# Nanobody edits against a bacterial MazG-like protein

The target is a bacterial NTP pyrophosphohydrolase MazG-like domain-containing protein: MELKELQTRVDSWIKEYGVRYFNELTNMAILTEEVGELARVMARKYGEQSFKAGEKENLADEMADVLWVLTCLANQTGVDLTEAMESNFAKKTNRDRKRHKNNPKIQEH

The starting nanobody, numbered sequentially along its chain: QVQLQESGGGLVQAGGSLRLSCAASERDRRIKAMGWFRQAPGREREFLAQIAIRSGITYYAESVKDRTTISRDNAKNTVYLEMNNLNADDTGIYFCAASGTPYGRVAEAWAYWGQGTQVTVSS

Structure prediction before any mutation:
């Protein structure tokens, strides 16, 4: 599934089943909650004890819940996740270093 | 599998209040929200209120938000619906529901349902 398709499917689901998005601050609070649940699953899986096969399925679901809420926030704020990720990759690679070196307003420190 | 049991329905006088309870048979961490719907004769189930299980974040249908409160007792796995200033239009079957997401407002987005409890408002 491409990020553009993910954003479209989440938006369609909210409009069909949710009636409307929660406001941005409420969704930010929900995102924090879902990250907390993911952290709990991670701590159990990698902290003290081995996990059964059911624990593996719970991890994937918690990751999906985090991604769902982040995608809602992207849709609500007009962020294109594909463009955001492409720009972020460029920042993390030599392409950003090369552009910064050639830009007189941005000094390499 | 979690089961939901409503209580507190019955006959209420106009202008009065209702207080409903919904007990969940077990704690299930996949449940992210619990909420309440109602159904008047000949109509579809109407969303009333929901509460996110861990954070306590609440959301109310616009039509009832000024007179409705949803709350939860985590120790008892129980949610409550309190609605004031009742009128004849509040008559119907009140359903408790649970969901793996706090985003659903239509009945199709809710996975678990109680049997419902009748509330009748008399004048």
């Amino acid at each position: 599934m491409e990020l553009k398709e993910l954003q479209t499917r989440v938006d369609s689901w909210i409009k069909e089943y949710g009636v409307r998005y929660f406001n941005e601050l409420t969704n930010m609070a929900i995102l924090t909650e879902e990250v907390g649940e993911l952290a709990r699953v991670m701590a159990r899986k990698y902290g003290e004890q081995s996990f059964k096969a059911g624990e593996k399925e719970n991890l994937a679901d918690e990751m999906a819940d985090v991604l769902w809420v982040l995608t809602c926030l992207a849709n609500q704020t007009g962020v294109d996740l594909t463009e955001a990720m492409e720009s972020n990759f460029a920042k993390k690679t030599n392409r950003d270093r090369k552009r910064h070196k050639n830009n007189p307003k941005i000094q390499e420190h | 599998q979690v089961q939901l049991q409503e209580s507190g329905g019955g006959l209420v006088q106009a202008g009065g209040s209702l207080r409903l309870s919904c007990a969940a048979s077990e704690r299930d961490r996949r449940i992210k929200a619990m909420g309440w719907f109602r159904q008047a004769p000949g109509r579809e189930r109407e969303f009333l209120a929901q509460i996110a299980i861990r954070s306590g974040i609440t959301y109310y249908a616009e039509s009832v938000k000024d007179r409705t409160t949803i709350s939860r007792d985590n120790a008892k796995n129980t949610v409550y619906l309190e609605m004031n200033n009742l009128n004849a239009d509040d008559t119907g079957i009140y359903f408790c529901a649970a969901s793996g997401t706090p985003y659903g407002r239509v009945a199709e987005a809710w996975a678990y349902w109680g049997q419902g409890t009748q509330v009748t408002v008399s004048s």

Every structure and binding effect described here is computed, not measured.

## 1. Positions 101 and 103

The variant with T to I at position 101 and Y to R at position 103, both in CDR3, is predicted to perform worse than the baseline, here the starting nanobody. Binder T101 touches target W13, while binder Y103 hydrogen-bonds to N27 in a hydrophobic pocket including W13, F22, I30 and W68. The variant has no reliable pose; burying a charge there may be costly.

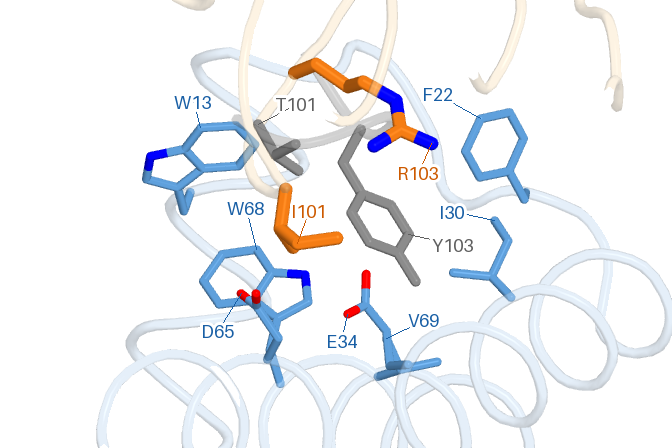
Edits at 101 and 103, overlaid on the baseline pose near target W13, F22 and W68, with old side chains gray, new ones orange and target residues blue. Here and below, any dashes link polar atoms that lie close in one sampled model; the text goes by what most predictions agree on, which may be fewer bonds.

## 2. Position 54

With R to L at position 54, in CDR2, variant and baseline are expected to bind about the same. The arginine lies against target E33 and salt-bridges E37. Leucine cannot form that bridge, which suggests it is dispensable, though the variant's placement is uncertain. The baseline keeps arginine.

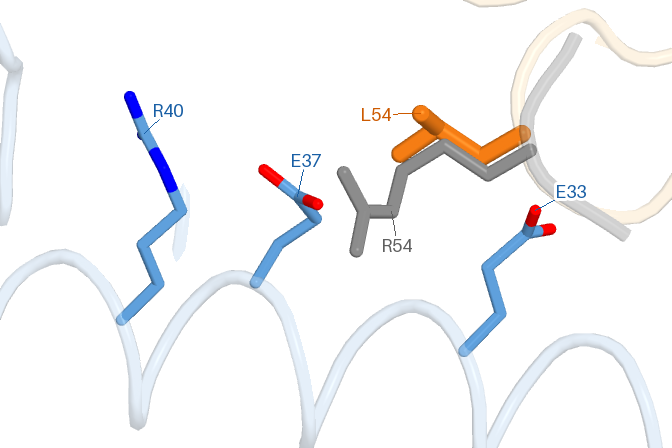
R to L at position 54, near target E33, E37 and R40.

## 3. Positions 103 and 104

Versus the baseline, Y to A at position 103 with G to L at position 104 binds worse in the prediction. No dependable pose emerges. Alanine would leave the pocket largely empty, and leucine may crowd a spot where glycine only grazes target W13, Y17 and G18.

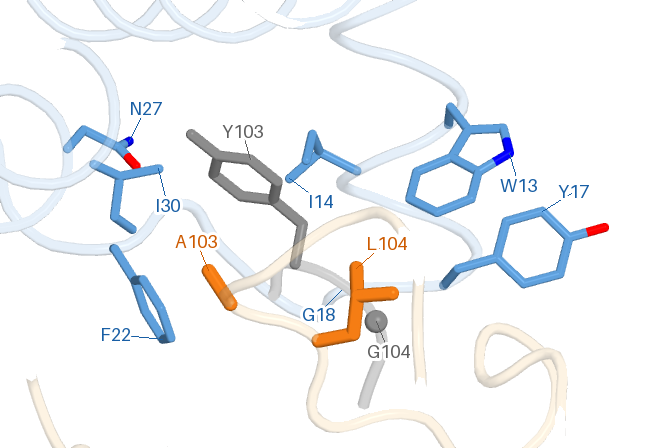
Edits at 103 and 104, near target W13, Y17, F22 and N27.

## 4. Position 54

As for R to N at position 54, predicted binding ends up worse, with the pose unresolved. Leucine also lacks the charge, so the lost salt bridge is an incomplete explanation. Small, polar asparagine may replace arginine's packing against target E33 and E37 less well.

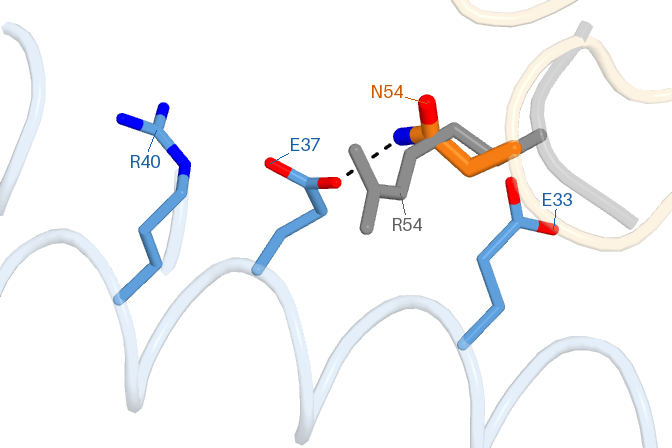
R to N at position 54, near target E33, E37 and R40.

## 5. Positions 54 and 55

For R to Q at position 54 with S to T at position 55, the computed change is a decrease in binding. Glutamine gives up the charge facing target E37, and branched threonine may disturb binder S55's backbone hydrogen bond to E33. Without a trustworthy pose, both explanations remain tentative.

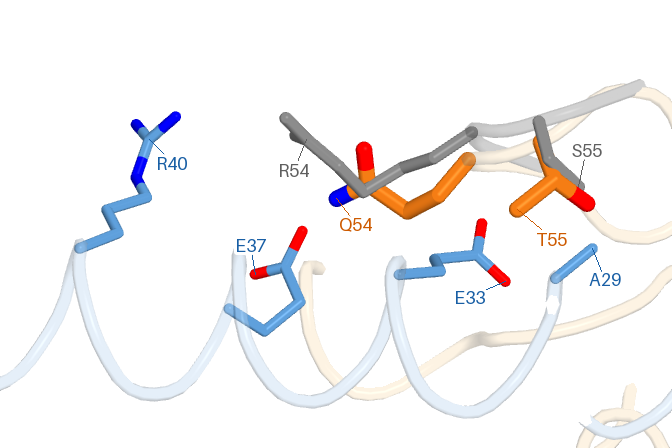
Edits at 54 and 55, overlaid on the baseline pose near target A29, E33 and E37.

## 6. Positions 55 and 59

The model estimates that S to M at position 55 with Y to W at position 59, both in CDR2, greatly boosts binding. Methionine trades the hydrogen bond for packing on target A29 and E33. Tryptophan loses tyrosine's hydrogen bond to target R20 but covers Y21 as well as R20 and F22. Binder R54 gains a salt bridge to E33, while binder K32 loses one to E62.

More buried nonpolar surface plausibly explains the gain, though the edits' shares are unknown. Both enter the baseline.

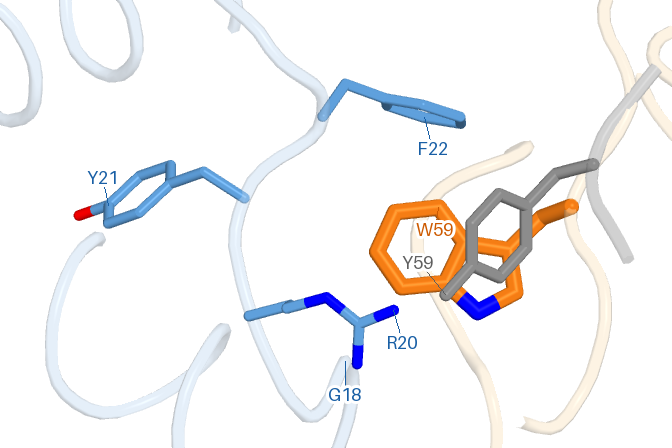
Y to W at position 59, near target R20, Y21 and F22.

## 7. Positions 105 and 106

The variant with R to L at position 105 and V to T at position 106 is predicted to perform far worse than the baseline. Both original CDR3 residues form backbone hydrogen bonds with target Y17, and the arginine also bonds to G18's backbone and rests on F22. The model cannot place the variant reliably, but leucine's side chain could supply no hydrogen bonds.

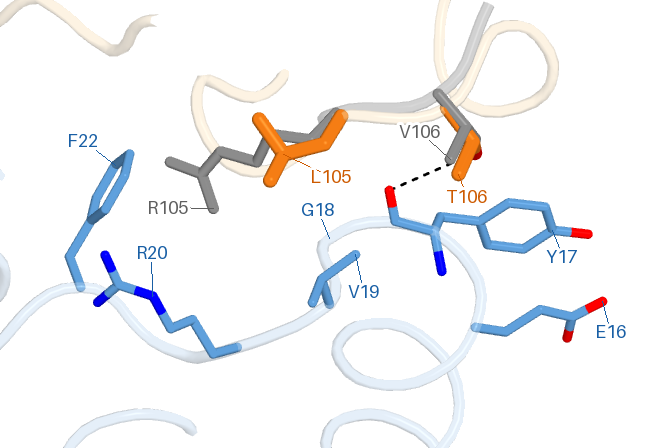
Edits at 105 and 106, near target Y17, G18 and F22.

## 8. Positions 32 and 106

With K to R at position 32 and V to L at position 106, the variant is expected to bind far more weakly than the baseline. In CDR1, K32 salt-bridges target E34 and D65; binder V106 sits against Y17. Both edits preserve chemical character but add bulk, so fit may be the problem. No clear pose is available to check.

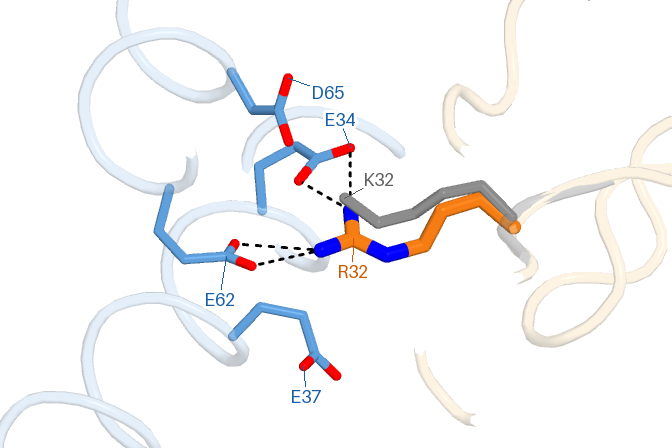
K to R at position 32, near target E34, E62 and D65.

## 9. Positions 103 and 110

Versus the baseline, Y to H at position 103 with W to Y at position 110 binds better in the model. Histidine keeps the hydrogen bond to target N27 and the packing on I14 and F22, but gives up W13, I30, W68 and V69. Binder T101 and P102 pick up W13 and I30, respectively, so the smaller ring may let CDR3 settle differently.

Position 110 has no lasting target contact either way, yet could contribute. Both edits carry forward.

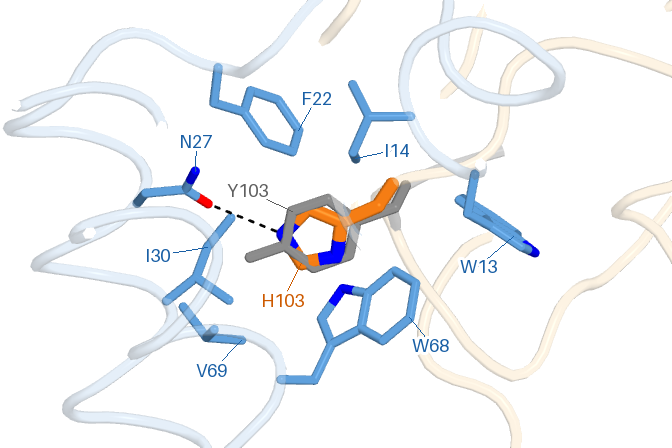
Y to H at position 103, near target I14, F22, N27 and W68.

## 10. Positions 52 and 106

As for A to L at position 52 with V to T at position 106, predicted binding improves. Leucine reaches from CDR2 to target F22 and I30, where alanine made no steady contact, and threonine retains valine's contacts with Y17. Binder H103 gains a hydrogen bond to W68, while P102 loses its packing.

The new hydrophobic contact is a likely contributor, though it is not isolated. Both edits join the baseline.

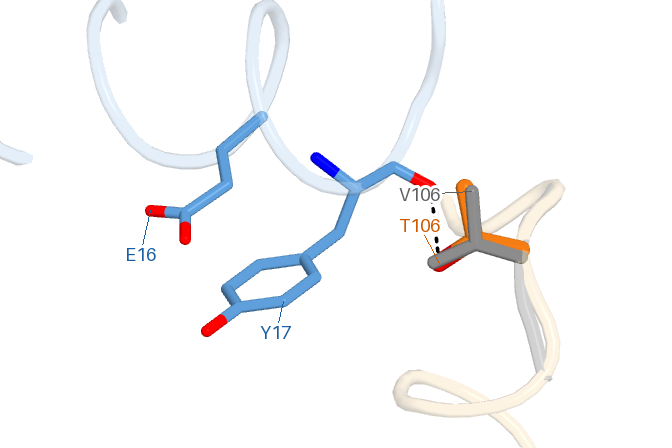
V to T at position 106, near target E16 and Y17.

## 11. Positions 59 and 102

For W to D at position 59 with P to I at position 102, computed binding decreases. Aspartate keeps only target F22 from tryptophan's contacts, and binder R105 leaves F22 and approaches the like-charged R20. Isoleucine packs on target I30, which proline only brushed, but apparently cannot compensate.

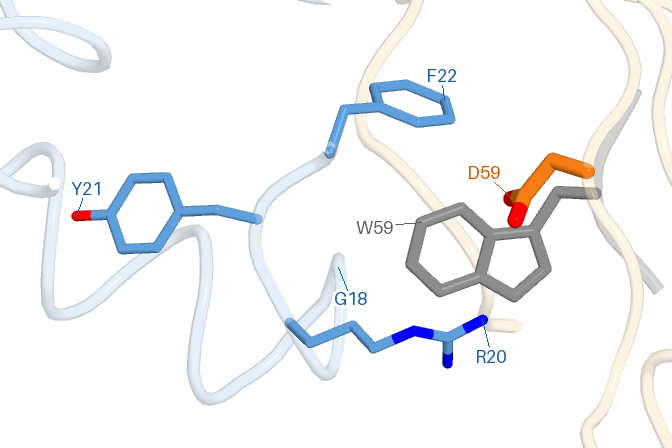
W to D at position 59, near target R20, Y21 and F22.

## 12. Position 107

The model estimates that A to P at position 107 leaves binding essentially unchanged. Neither residue consistently touches the target, and CDR3 seems to tolerate the stiffer backbone. Alanine stays.

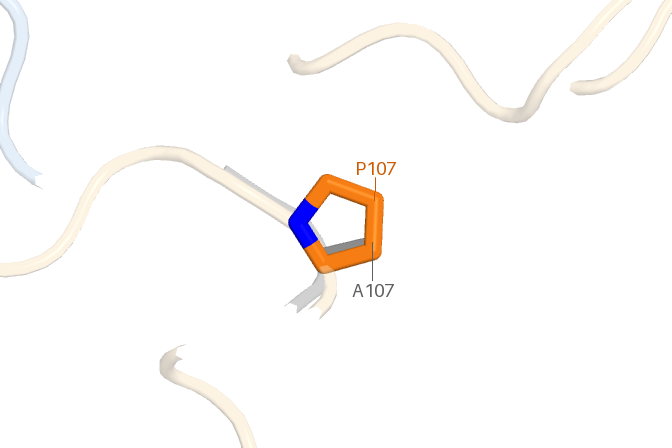
A to P at position 107, with no target residue close enough to draw.

## 13. Positions 54 and 105

The variant with R to S at position 54 and R to D at position 105 is predicted to perform far worse than the baseline, and its pose is uncertain. One lost arginine bridged target E33 and E37; the other bonded to the backbone of G18 and R20. Serine is short and neutral, and aspartate probably suits backbone carbonyls poorly.

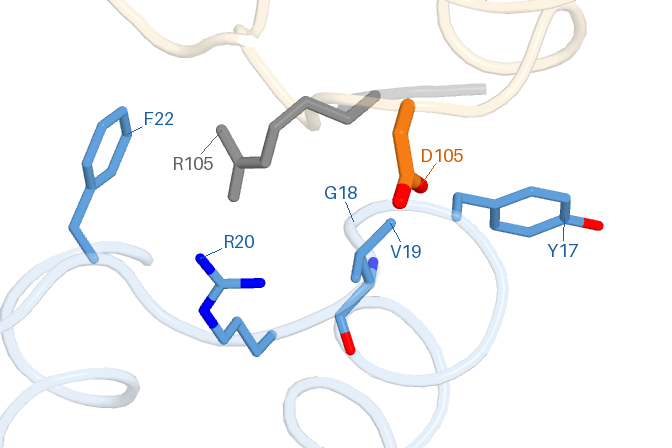
R to D at position 105, overlaid on the baseline pose near target Y17, G18 and R20.

## 14. Position 100

With G to Y at position 100, the variant is expected to bind more tightly than the baseline. Neither residue makes steady target contact, so the contacts do not explain the gain. Tyrosine might restrain CDR3's shape. The edit is kept.

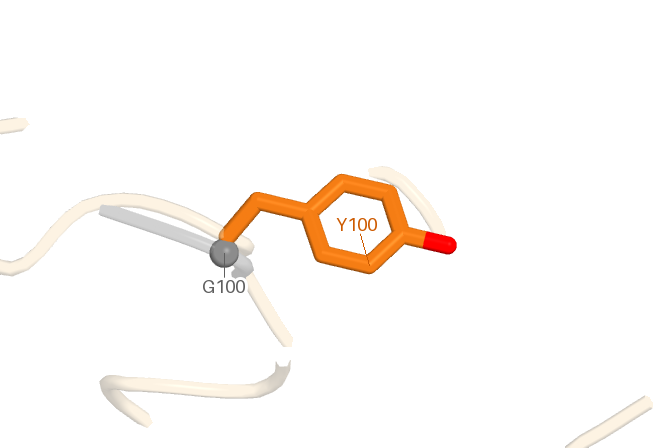
G to Y at position 100, with no target residue close enough to draw.

## 15. Positions 101 and 102

Versus the baseline, T to V at position 101 with P to D at position 102 binds worse in the prediction. Valine preserves the contact with target W13. Aspartate, replacing a barely engaged proline, brings negative charge near target E33 and E34, and binder H103 loses its bond to W68. Repulsion is a plausible cause.

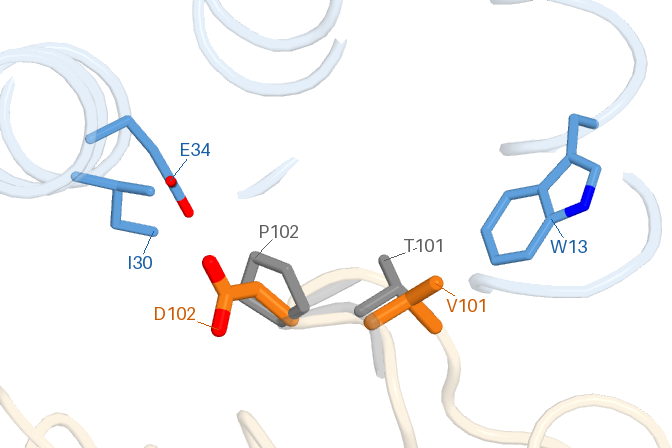
Edits at 101 and 102, near target W13, I30 and E34.

## 16. Positions 57 and 103

As for I to L at position 57 with H to Y at position 103, predicted binding ends up far worse. Isoleucine packed on target F22 and T26; leucine only skims T26, and binder W59 loses Y21. Tyrosine fills more of the pocket but lacks histidine's hydrogen bond to W68. Its extra contacts do not rescue the pair, and either edit could be responsible.

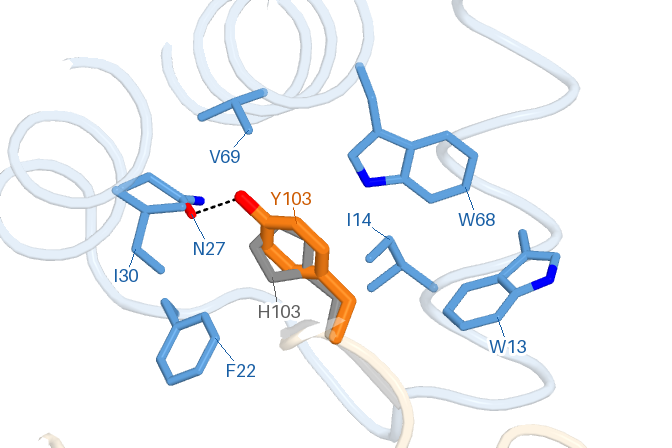
H to Y at position 103, near target W13, F22, N27 and W68.

## 17. Position 105

For R to Q at position 105, the computed change is a large decrease in binding. Glutamine retains only the backbone bond with target Y17, losing the contacts with G18, R20 and F22. Binder L52 and I57 also lose F22, and W59 loses Y21. This lone edit suggests that arginine's reach and hydrogen-bond donors organize the surrounding interface, consistent with the leucine and aspartate variants.

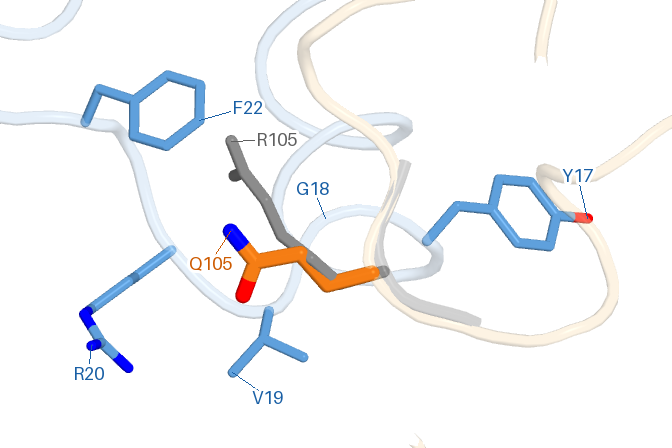
R to Q at position 105, near target Y17, G18, R20 and F22.

## The best design and what the target favors

The best design is variant 14, predicted to bind far better than the start, with a confidently modelled interface. It carries the edited residues L52, M55, W59, Y100, H103, T106 and Y110.

Its sequence: QVQLQESGGGLVQAGGSLRLSCAASERDRRIKAMGWFRQAPGREREFLAQILIRMGITWYAESVKDRTTISRDNAKNTVYLEMNNLNADDTGIYFCAASYTPHGRTAEAYAYWGQGTQVTVSS

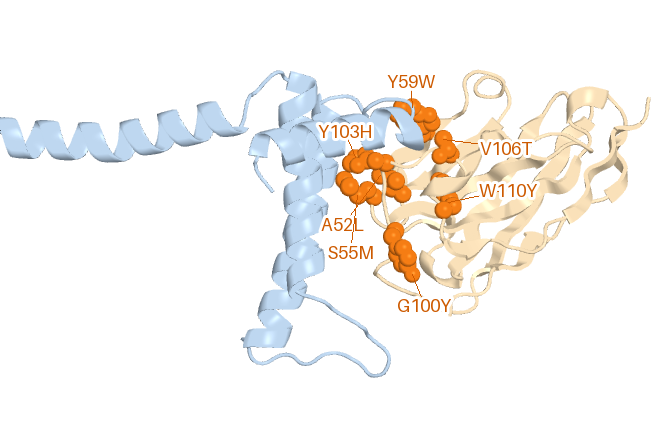
The final complex, with the target pale blue, the binder pale orange and side chains changed from the start as orange spheres.

The predictions favor arginine at binder position 105, gripping the target's backbone at Y17, G18 and R20, with threonine or valine at 106 against Y17. They favor nonpolar CDR2 side chains, L52, M55, I57 and W59, across target R20 to F22 and the helix from T26 to E33. At 103, the favored designs carry histidine, a compact ring bonding to target N27 and W68. These CDR2 and histidine preferences come from paired edits; binder Y100 helps on its own, for reasons unknown.

Binder R29, K32 and R54 complement the target's acidic E33, E34, E37 and D65, although leucine scores about as well at 54. The predictions disfavor replacing R105 or putting asparagine at 54. Less directly, they argue against aspartate at 59 or 102, arginine or alanine at 103, and enlarging 32 and 106 together.